The target is a CdiI immunity protein domain-containing protein from Acinetobacter.

Target sequence: MLTYECSEFKLLVMHELDNFNVAEQNIDFNIIVDNIKYAGTAVTLKNIEYLMEKFRASGDCQFGRYFWQSNMLILEEMTIDCLRAALLDIVKNKTLDTLDDMFYKINCDS

Starting binder: MDEILKKVLEKGNPYYLEAYQLVKRRMPTRKKAKETAEKVMKKIEEEGAETEEEIMKIASEISQEALN

The predicted pose of the binder on its target:
């Protein structure tokens, strides 16, 4: 688990990204704001397209005719810098009610 | 309450529940979520994983393998 901090929040990333298979890249993360821990997953439009193609082959989600995942944040680029910038904007510009709608609230036990 | 959730809650370790919730969020079907959660719990026990870092890395990696 990789940790990134700033004055507004603490970000916990479950695994490192690599430069292979860019379309397969996504990030499972936790973010801690004011001692409240939230969980989410960052993806890109390319990652969503890749998953829908996998579902087309497997039959999942009506053969990829829809895609749904809870607590999803769509980034322009799958990088830690893009994720951190998006989360900073969200924390600064969204209300707590919006955070509770965007991400899965878990017990904070860090 | 399904059997996997019951086992997760009986562990009393909050990181098992966190791992289970990640699996549920990522898997496209209930069947895949159950199968993946069982693999995650088995792997946690096999590796003797105890910390949030160890447990959540296992949950994330196995979930990503199941989707690929």
């Amino acid at each position: 688990m990789l940790t990134y901090e700033c004055s507004e929040f603490k970000l916990l990333v479950m695994h490192e990204l690599d430069n292979f298979n860019v379309a397969e890249q996504n990030i499972d993360f936790n973010i801690i704001v004011d001692n409240i821990k939230y969980a989410g997953t960052a993806v890109t439009l390319k990652n969503i397209e890749y998953l829908m193609e996998k579902f087309r082959a497997s039959g999942d989600c009506q053969f990829g005719r829809y895609f749904w995942q809870s607590n999803m944040l769509i980034l322009e680029e799958m990088t830690i810098d893009c994720l951190r910038a998006a989360l900073l904007d969200i924390v600064k510009n969204k209300t707590l009610d919006t955070l509770d709608d965007m991400f899965y609230k878990i017990n904070c036990d860090s | 309450m399904d059997e996997i959730l019951k086992k997760v809650l009986e562990k009393g370790n909050p990181y098992y529940l966190e791992a289970y919730q990640l699996v549920k969020r990522r898997m496209p079907t209930r069947k895949k979520a159950k199968e993946t959660a069982e693999k995650v719990m088995k792997k946690i026990e096999e590796e003797g994983a105890e910390t949030e870092e160890e447990i959540m890395k296992i949950a994330s990696e196995i979930s990503q393998e199941a989707l690929n």

All structures and binding effects here are computed predictions rather than measurements.

Bearing the M56D substitution, the first candidate is predicted to bind the target less strongly. In the starting binder, M56 on helix 4 rests against target M1 and M14. With aspartate there, no reliable bound arrangement emerges. A short, charged side chain probably sits poorly against these nonpolar methionines. The starting binder remains the parent sequence.

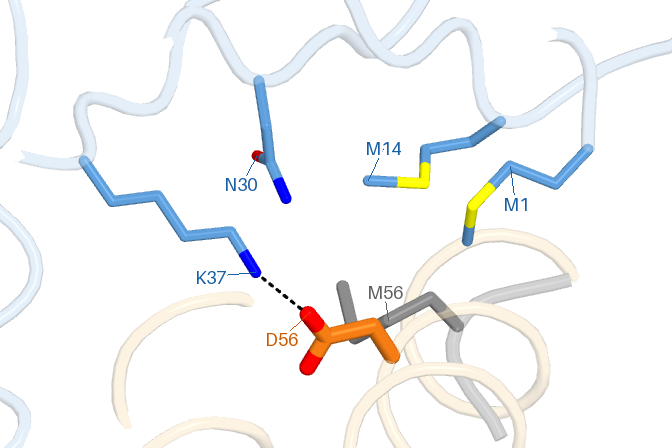
M56D near target M1, M14, N30 and K37, with the old side chain gray, the new one orange and target residues blue. Each close-up shows one of several predicted models, with close polar atoms joined by dashes; some don't hold up in repeat predictions, and the text doesn't count them.

With M56I+S60R installed, the candidate is expected to be a superior binder. Both changes lie on helix 4. I56 stays nonpolar and touches target M14, though no longer M1. S60 lies against target M14 and hydrogen-bonds to D28, whereas the longer R60 forms a salt bridge with D28 and hydrogen-bonds to H15 and N26. Binder R26 and N68 lose hydrogen bonds, while E52 and E53 gain contact with target M14. The arginine's polar network is a plausible source of the gain, but the changes are not separated. Both enter the parent sequence.

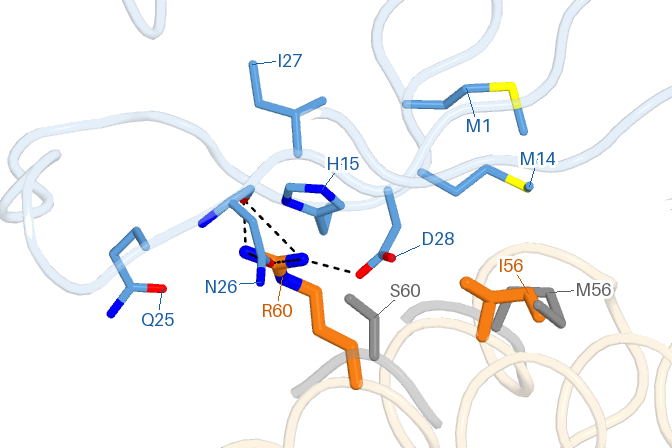
M56I+S60R beside target M1, M14, H15, N26 and D28.

Introduced into the parent sequence, R26V+E53P produces a large predicted loss in binding, with no dependable docking. Valine cannot make the salt bridge from binder R26, on helix 2, to target D28. Proline replaces E53, which hydrogen-bonds to the backbone of target M1 and touches M1 and M14, and it may also distort helix 4. Either could be responsible, and neither is kept.

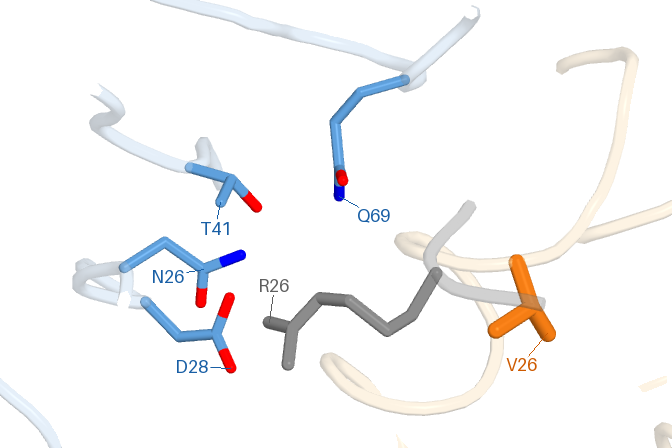
R26V near target N26, D28, T41 and Q69.

The model says E52R+I56M greatly weakens the interface, leaving the binder without a credible placement. E52, on helix 4, touches target M14, hydrogen-bonds to N30 and forms a salt bridge with K37. Arginine would face that lysine with a like charge. Since methionine at binder position 56 docks in the starting design, the charge reversal is the likelier cause. The pair is dropped.

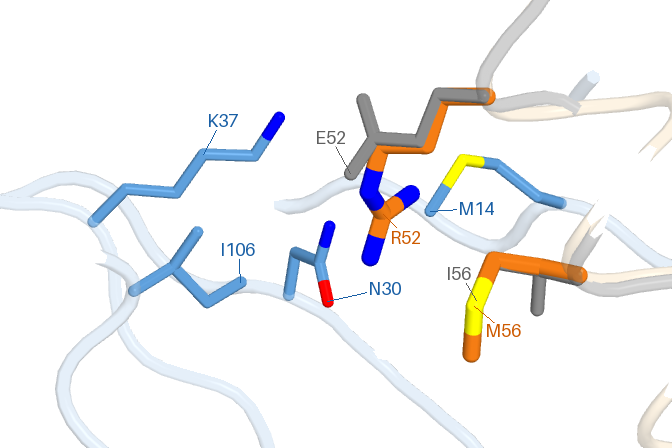
E52R+I56M laid onto the earlier design's pose, near target M14, N30, K37 and I106.

Under E18S+L67P, predicted binding is far worse, and the complex cannot be modelled with confidence. Binder E18, on helix 2, hydrogen-bonds to target N30 and lies against I106, a reach serine may lack. Binder L67 meets target F55, and proline could both spoil that hydrophobic contact and disturb the end of helix 4. The two effects cannot be disentangled, and the parent sequence stands.

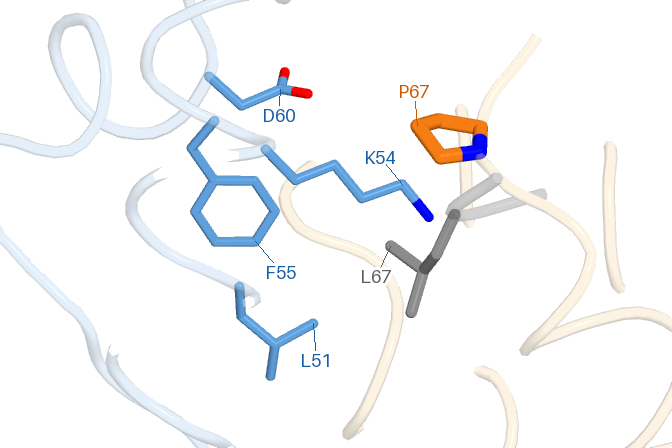
L67P near target L51, K54, F55 and D60.

Bearing E52Q, the candidate is computed to bind less strongly. Glutamine is about the size of glutamate and preserves the contact with target M14 and the hydrogen bond to N30, but it has no charge to pair with K37. Binder R25 also loses its close fit against target G40. So conservative a swap suggests that the negative charge itself matters, and E52 stays.

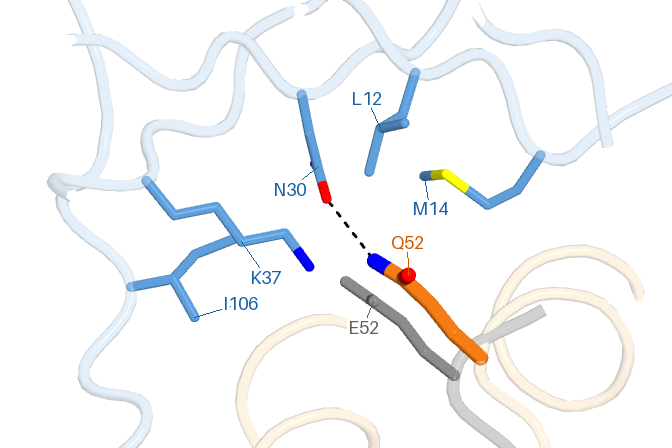
E52Q beside target M14, N30 and K37.

With M41L+E61D installed, the candidate should be a superior binder, according to the prediction. Neither position 41 on helix 3 nor position 61 on helix 4 contacts the target consistently, before or after. A hydrogen bond appears elsewhere, from binder Q21 to target N71. A subtle shift in the binder's helices is possible, but the contacts do not really explain the gain. Both changes are carried forward.

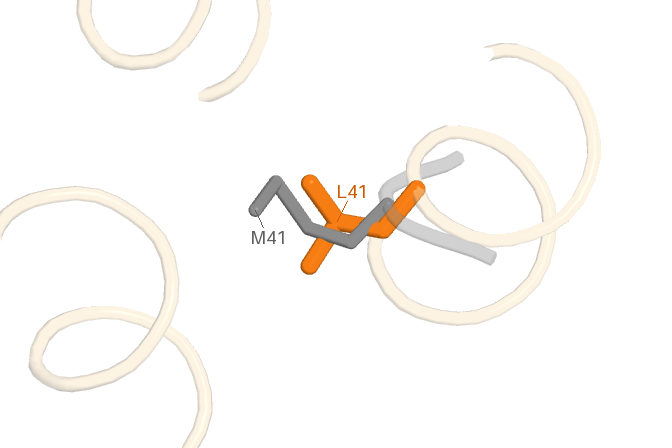
M41L, with no target residue close enough to be drawn.

Introduced into this new parent sequence, Q21N produces essentially no net change in predicted binding. The shorter amide on helix 2 still lies against target Y104 but gives up the hydrogen bond to N71. That bond therefore seems to contribute little, which makes it a doubtful explanation for the previous gain. Q21 is retained.

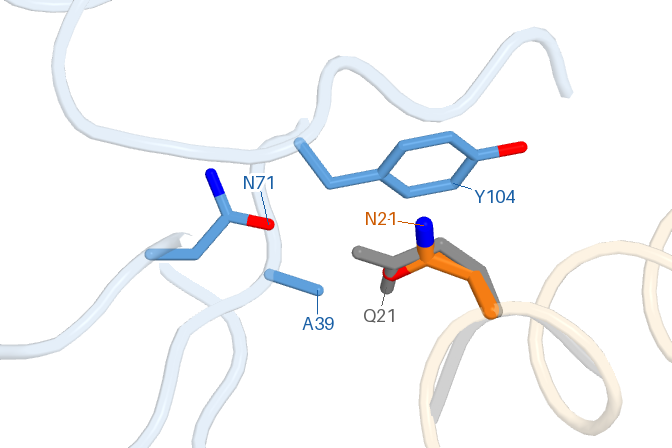
Q21N near target A39, N71 and Y104.

The model says P28F+R60H weakens the interface. Binder P28, in the loop after helix 2, touches target F55 and D60. Phenylalanine there reaches more widely, to target L51, F55, C61, F67 and Q69, although binder L67 loses its own contact with F55. Binder H60 hydrogen-bonds to target H15 and D28 but lacks arginine's salt bridge and its bonds to N26. Any benefit from the aromatic ring may be masked by those losses, and neither change is adopted.

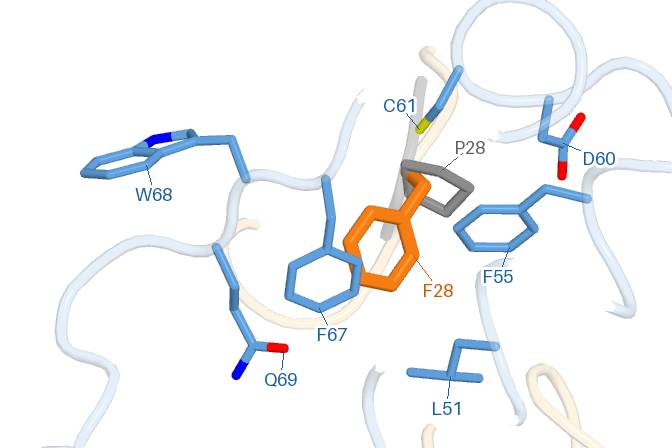
P28F among target L51, F55, D60, C61, F67 and Q69.

Under E52A+R60A, computed binding is far worse. Both charged side chains on helix 4 shrink to methyl groups. A52 only grazes target M1, and A60 simply rests against M14, so their salt bridges and hydrogen bonds are gone. Binder E18 takes over the pairing with target K37, apparently without making up the difference. This candidate cannot show which alanine costs more, and it is set aside.

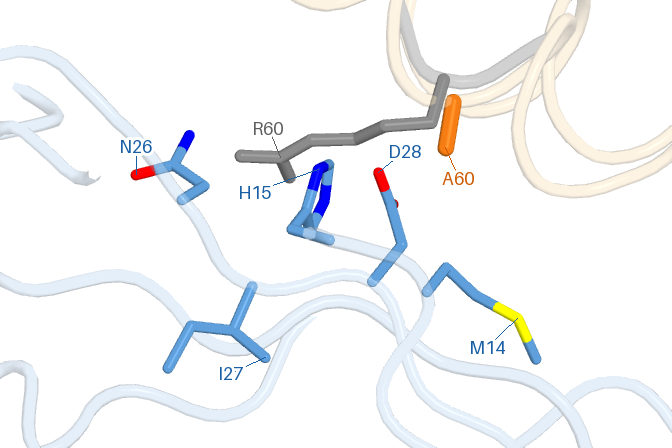
R60A near target M14, H15, N26 and D28.

Bearing K32R, the candidate is predicted to bind more strongly. On helix 3, lysine and arginine each form a salt bridge with target D60, and lysine also lies closely against it. Arginine's broad guanidinium group may pair better with the carboxylate, but no added contact accounts for the gain. R32 joins the parent sequence.

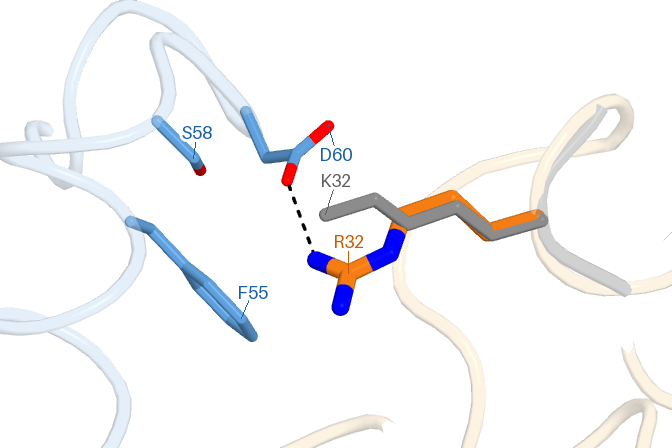
K32R beside target F55, S58 and D60.

With R32N+E52A installed, the candidate is expected to be a much inferior binder. The short, neutral N32 no longer holds target D60. A52 still touches target M14 but cannot bond to N30 or K37. Salt bridges thus vanish at separate parts of the site, and both losses probably contribute. The parent sequence is unchanged.

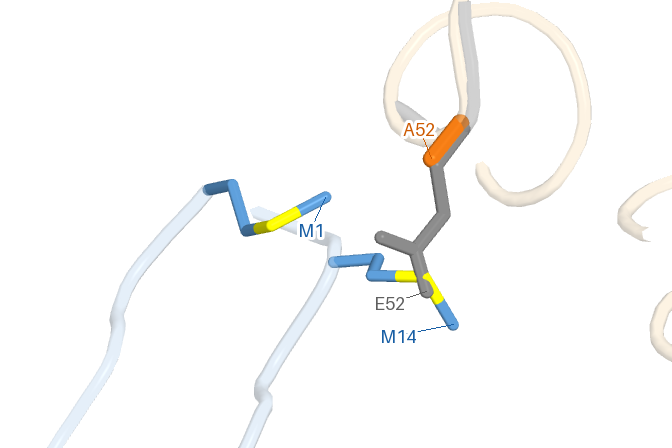
E52A near target M1 and M14, with the old binder laid onto the new pose.

Introduced into the parent sequence, R32K+R60Y produces a loss in modelled binding. K32 keeps the salt bridge to target D60, but it undoes an earlier gain. Binder Y60 lies against target H15 and D28 and hydrogen-bonds to the N26 backbone, yet offers D28 no positive charge. Binder R25 also loses its hold on target G40. Tyrosine's share of the decline is uncertain, and both arginines stay.

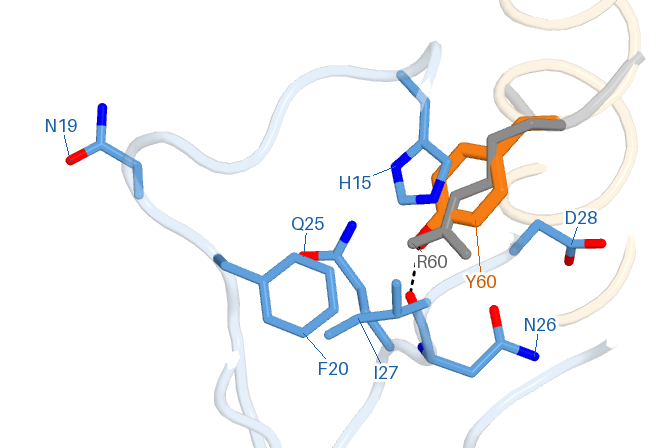
R60Y near target H15, N26 and D28.

The model says Q21F+R60V greatly weakens the interface. Binder F21 keeps the contact with target Y104 and loses the apparently dispensable hydrogen bond to N71. Binder V60 merely touches target D28, setting a nonpolar group where arginine supplies a countercharge and hydrogen bonds. Nearby, binder E52 and E53 lose contact with target M14. Valine is the stronger suspect, though phenylalanine is not cleared, and both are discarded.

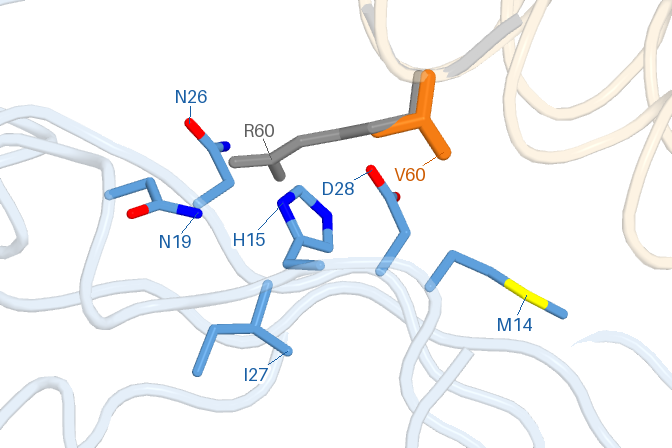
R60V near target M14, H15, N26 and D28.

Under E52H+R60K, predicted binding is far worse. Binder K60 reproduces much of arginine's role, pairing with target D28 and hydrogen-bonding to H15 and N26, though not to the N26 backbone. Binder H52 lies against target M1 and M14 but bonds to neither N30 nor K37. The lost glutamate may explain much of the drop, so lysine cannot be judged separately. Neither change is taken up.

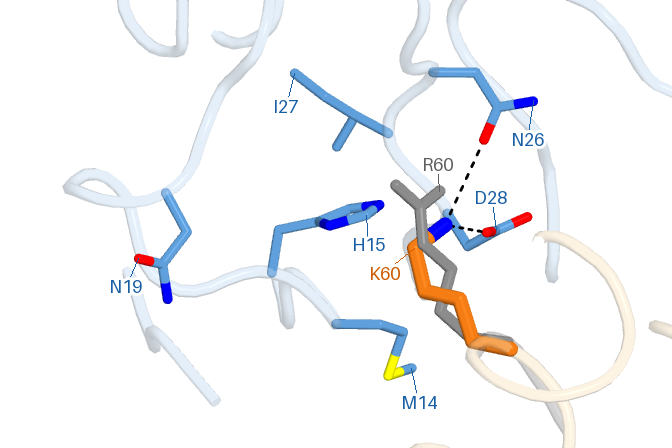
R60K near target H15, N26 and D28.

Bearing E18D+R25N, the candidate is predicted to bind much less strongly and finds no trustworthy position on the target. Both changes shorten side chains on helix 2. Binder R25 forms a salt bridge with target D28 and hydrogen-bonds to T41 and the G40 backbone, a network that asparagine is unlikely to span. Binder D18 keeps its charge but may fall short of target N30 and I106. Either could matter, and the parent sequence holds.

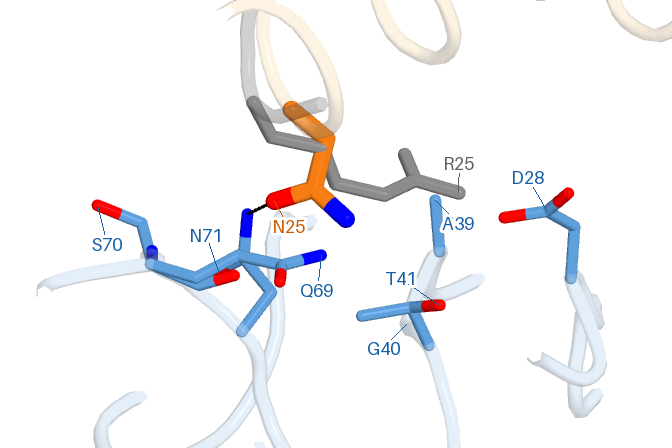
R25N near target D28, A39, G40 and T41.

With E52A alone installed, the candidate is expected to be a far inferior binder. Alanine keeps the contact with target M14 but forfeits both the N30 hydrogen bond and the K37 salt bridge, and binder E18 again pairs with K37 without rescuing the result. The loss is larger than with glutamine, which retains the bond to N30, suggesting that charge and hydrogen bonding both count. E52 is kept.

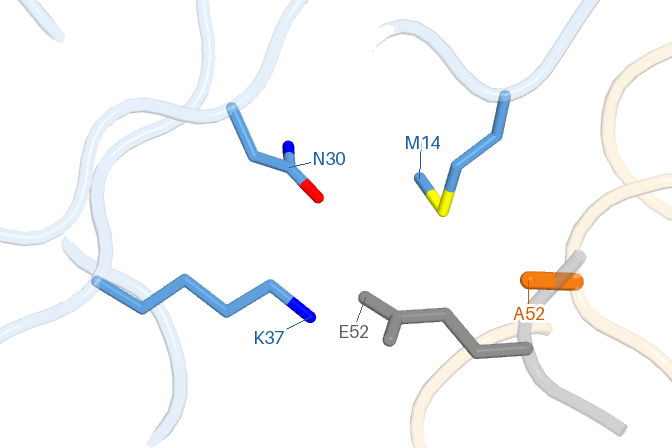
E52A beside target M14, N30 and K37.

Introduced into the parent sequence by itself, R60A produces a large predicted loss in binding. Alanine only brushes target M14, H15 and D28, leaving arginine's polar partners unserved, and binder E52 and E53 again lose contact with M14. This isolates R60 as important, probably because it combines reach, positive charge and hydrogen-bond donors. The change is not kept.

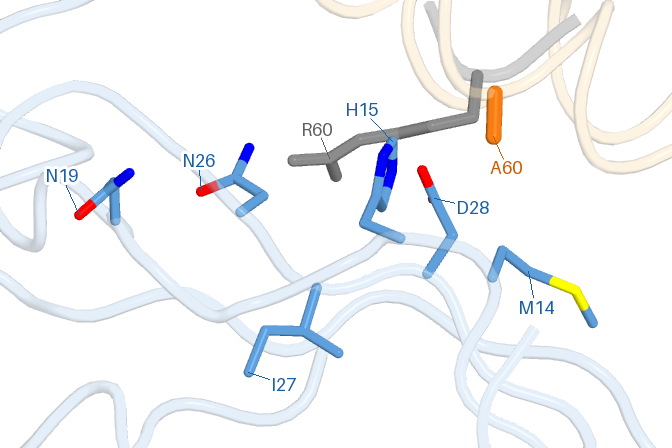
R60A near target M14, H15, N26 and D28.

The best design overall carries K32R+M41L+M56I+S60R+E61D. It is predicted to bind far better than the starting binder, with a confidently modelled interface.

Final binder: MDEILKKVLEKGNPYYLEAYQLVKRRMPTRKRAKETAEKVLKKIEEEGAETEEEIIKIARDISQEALN

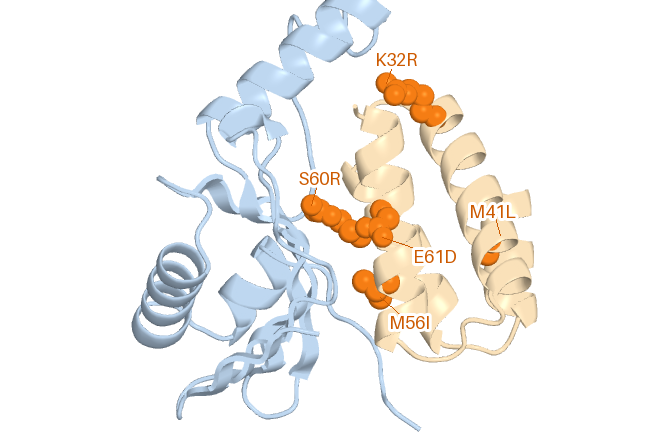
The whole final complex, with the target pale blue, the binder pale orange and side chains that differ from the start as orange spheres.

For this target, the predictions favor long, charged side chains facing opposite charges. The clearest cases are glutamate at binder position 52, for target K37 and N30, and arginine at position 60, for target D28, H15 and N26. At position 32, arginine is preferred over lysine opposite target D60. Position 56 appears to need a nonpolar side chain, such as isoleucine, against target M14.

Binder R25 and R26 also engage target D28, while E18 meets N30 and I106, E53 meets M1 and M14, and L67 meets L51 and F55. All seem worth preserving, though each is tested only alongside another change. Position 21 accepts glutamine or asparagine against target Y104, and L41 and D61 are favored as a pair for unclear reasons. The predictions argue against removing the charge at binder position 52, truncating R60 or placing aspartate at 56, and more tentatively against proline in helix 4.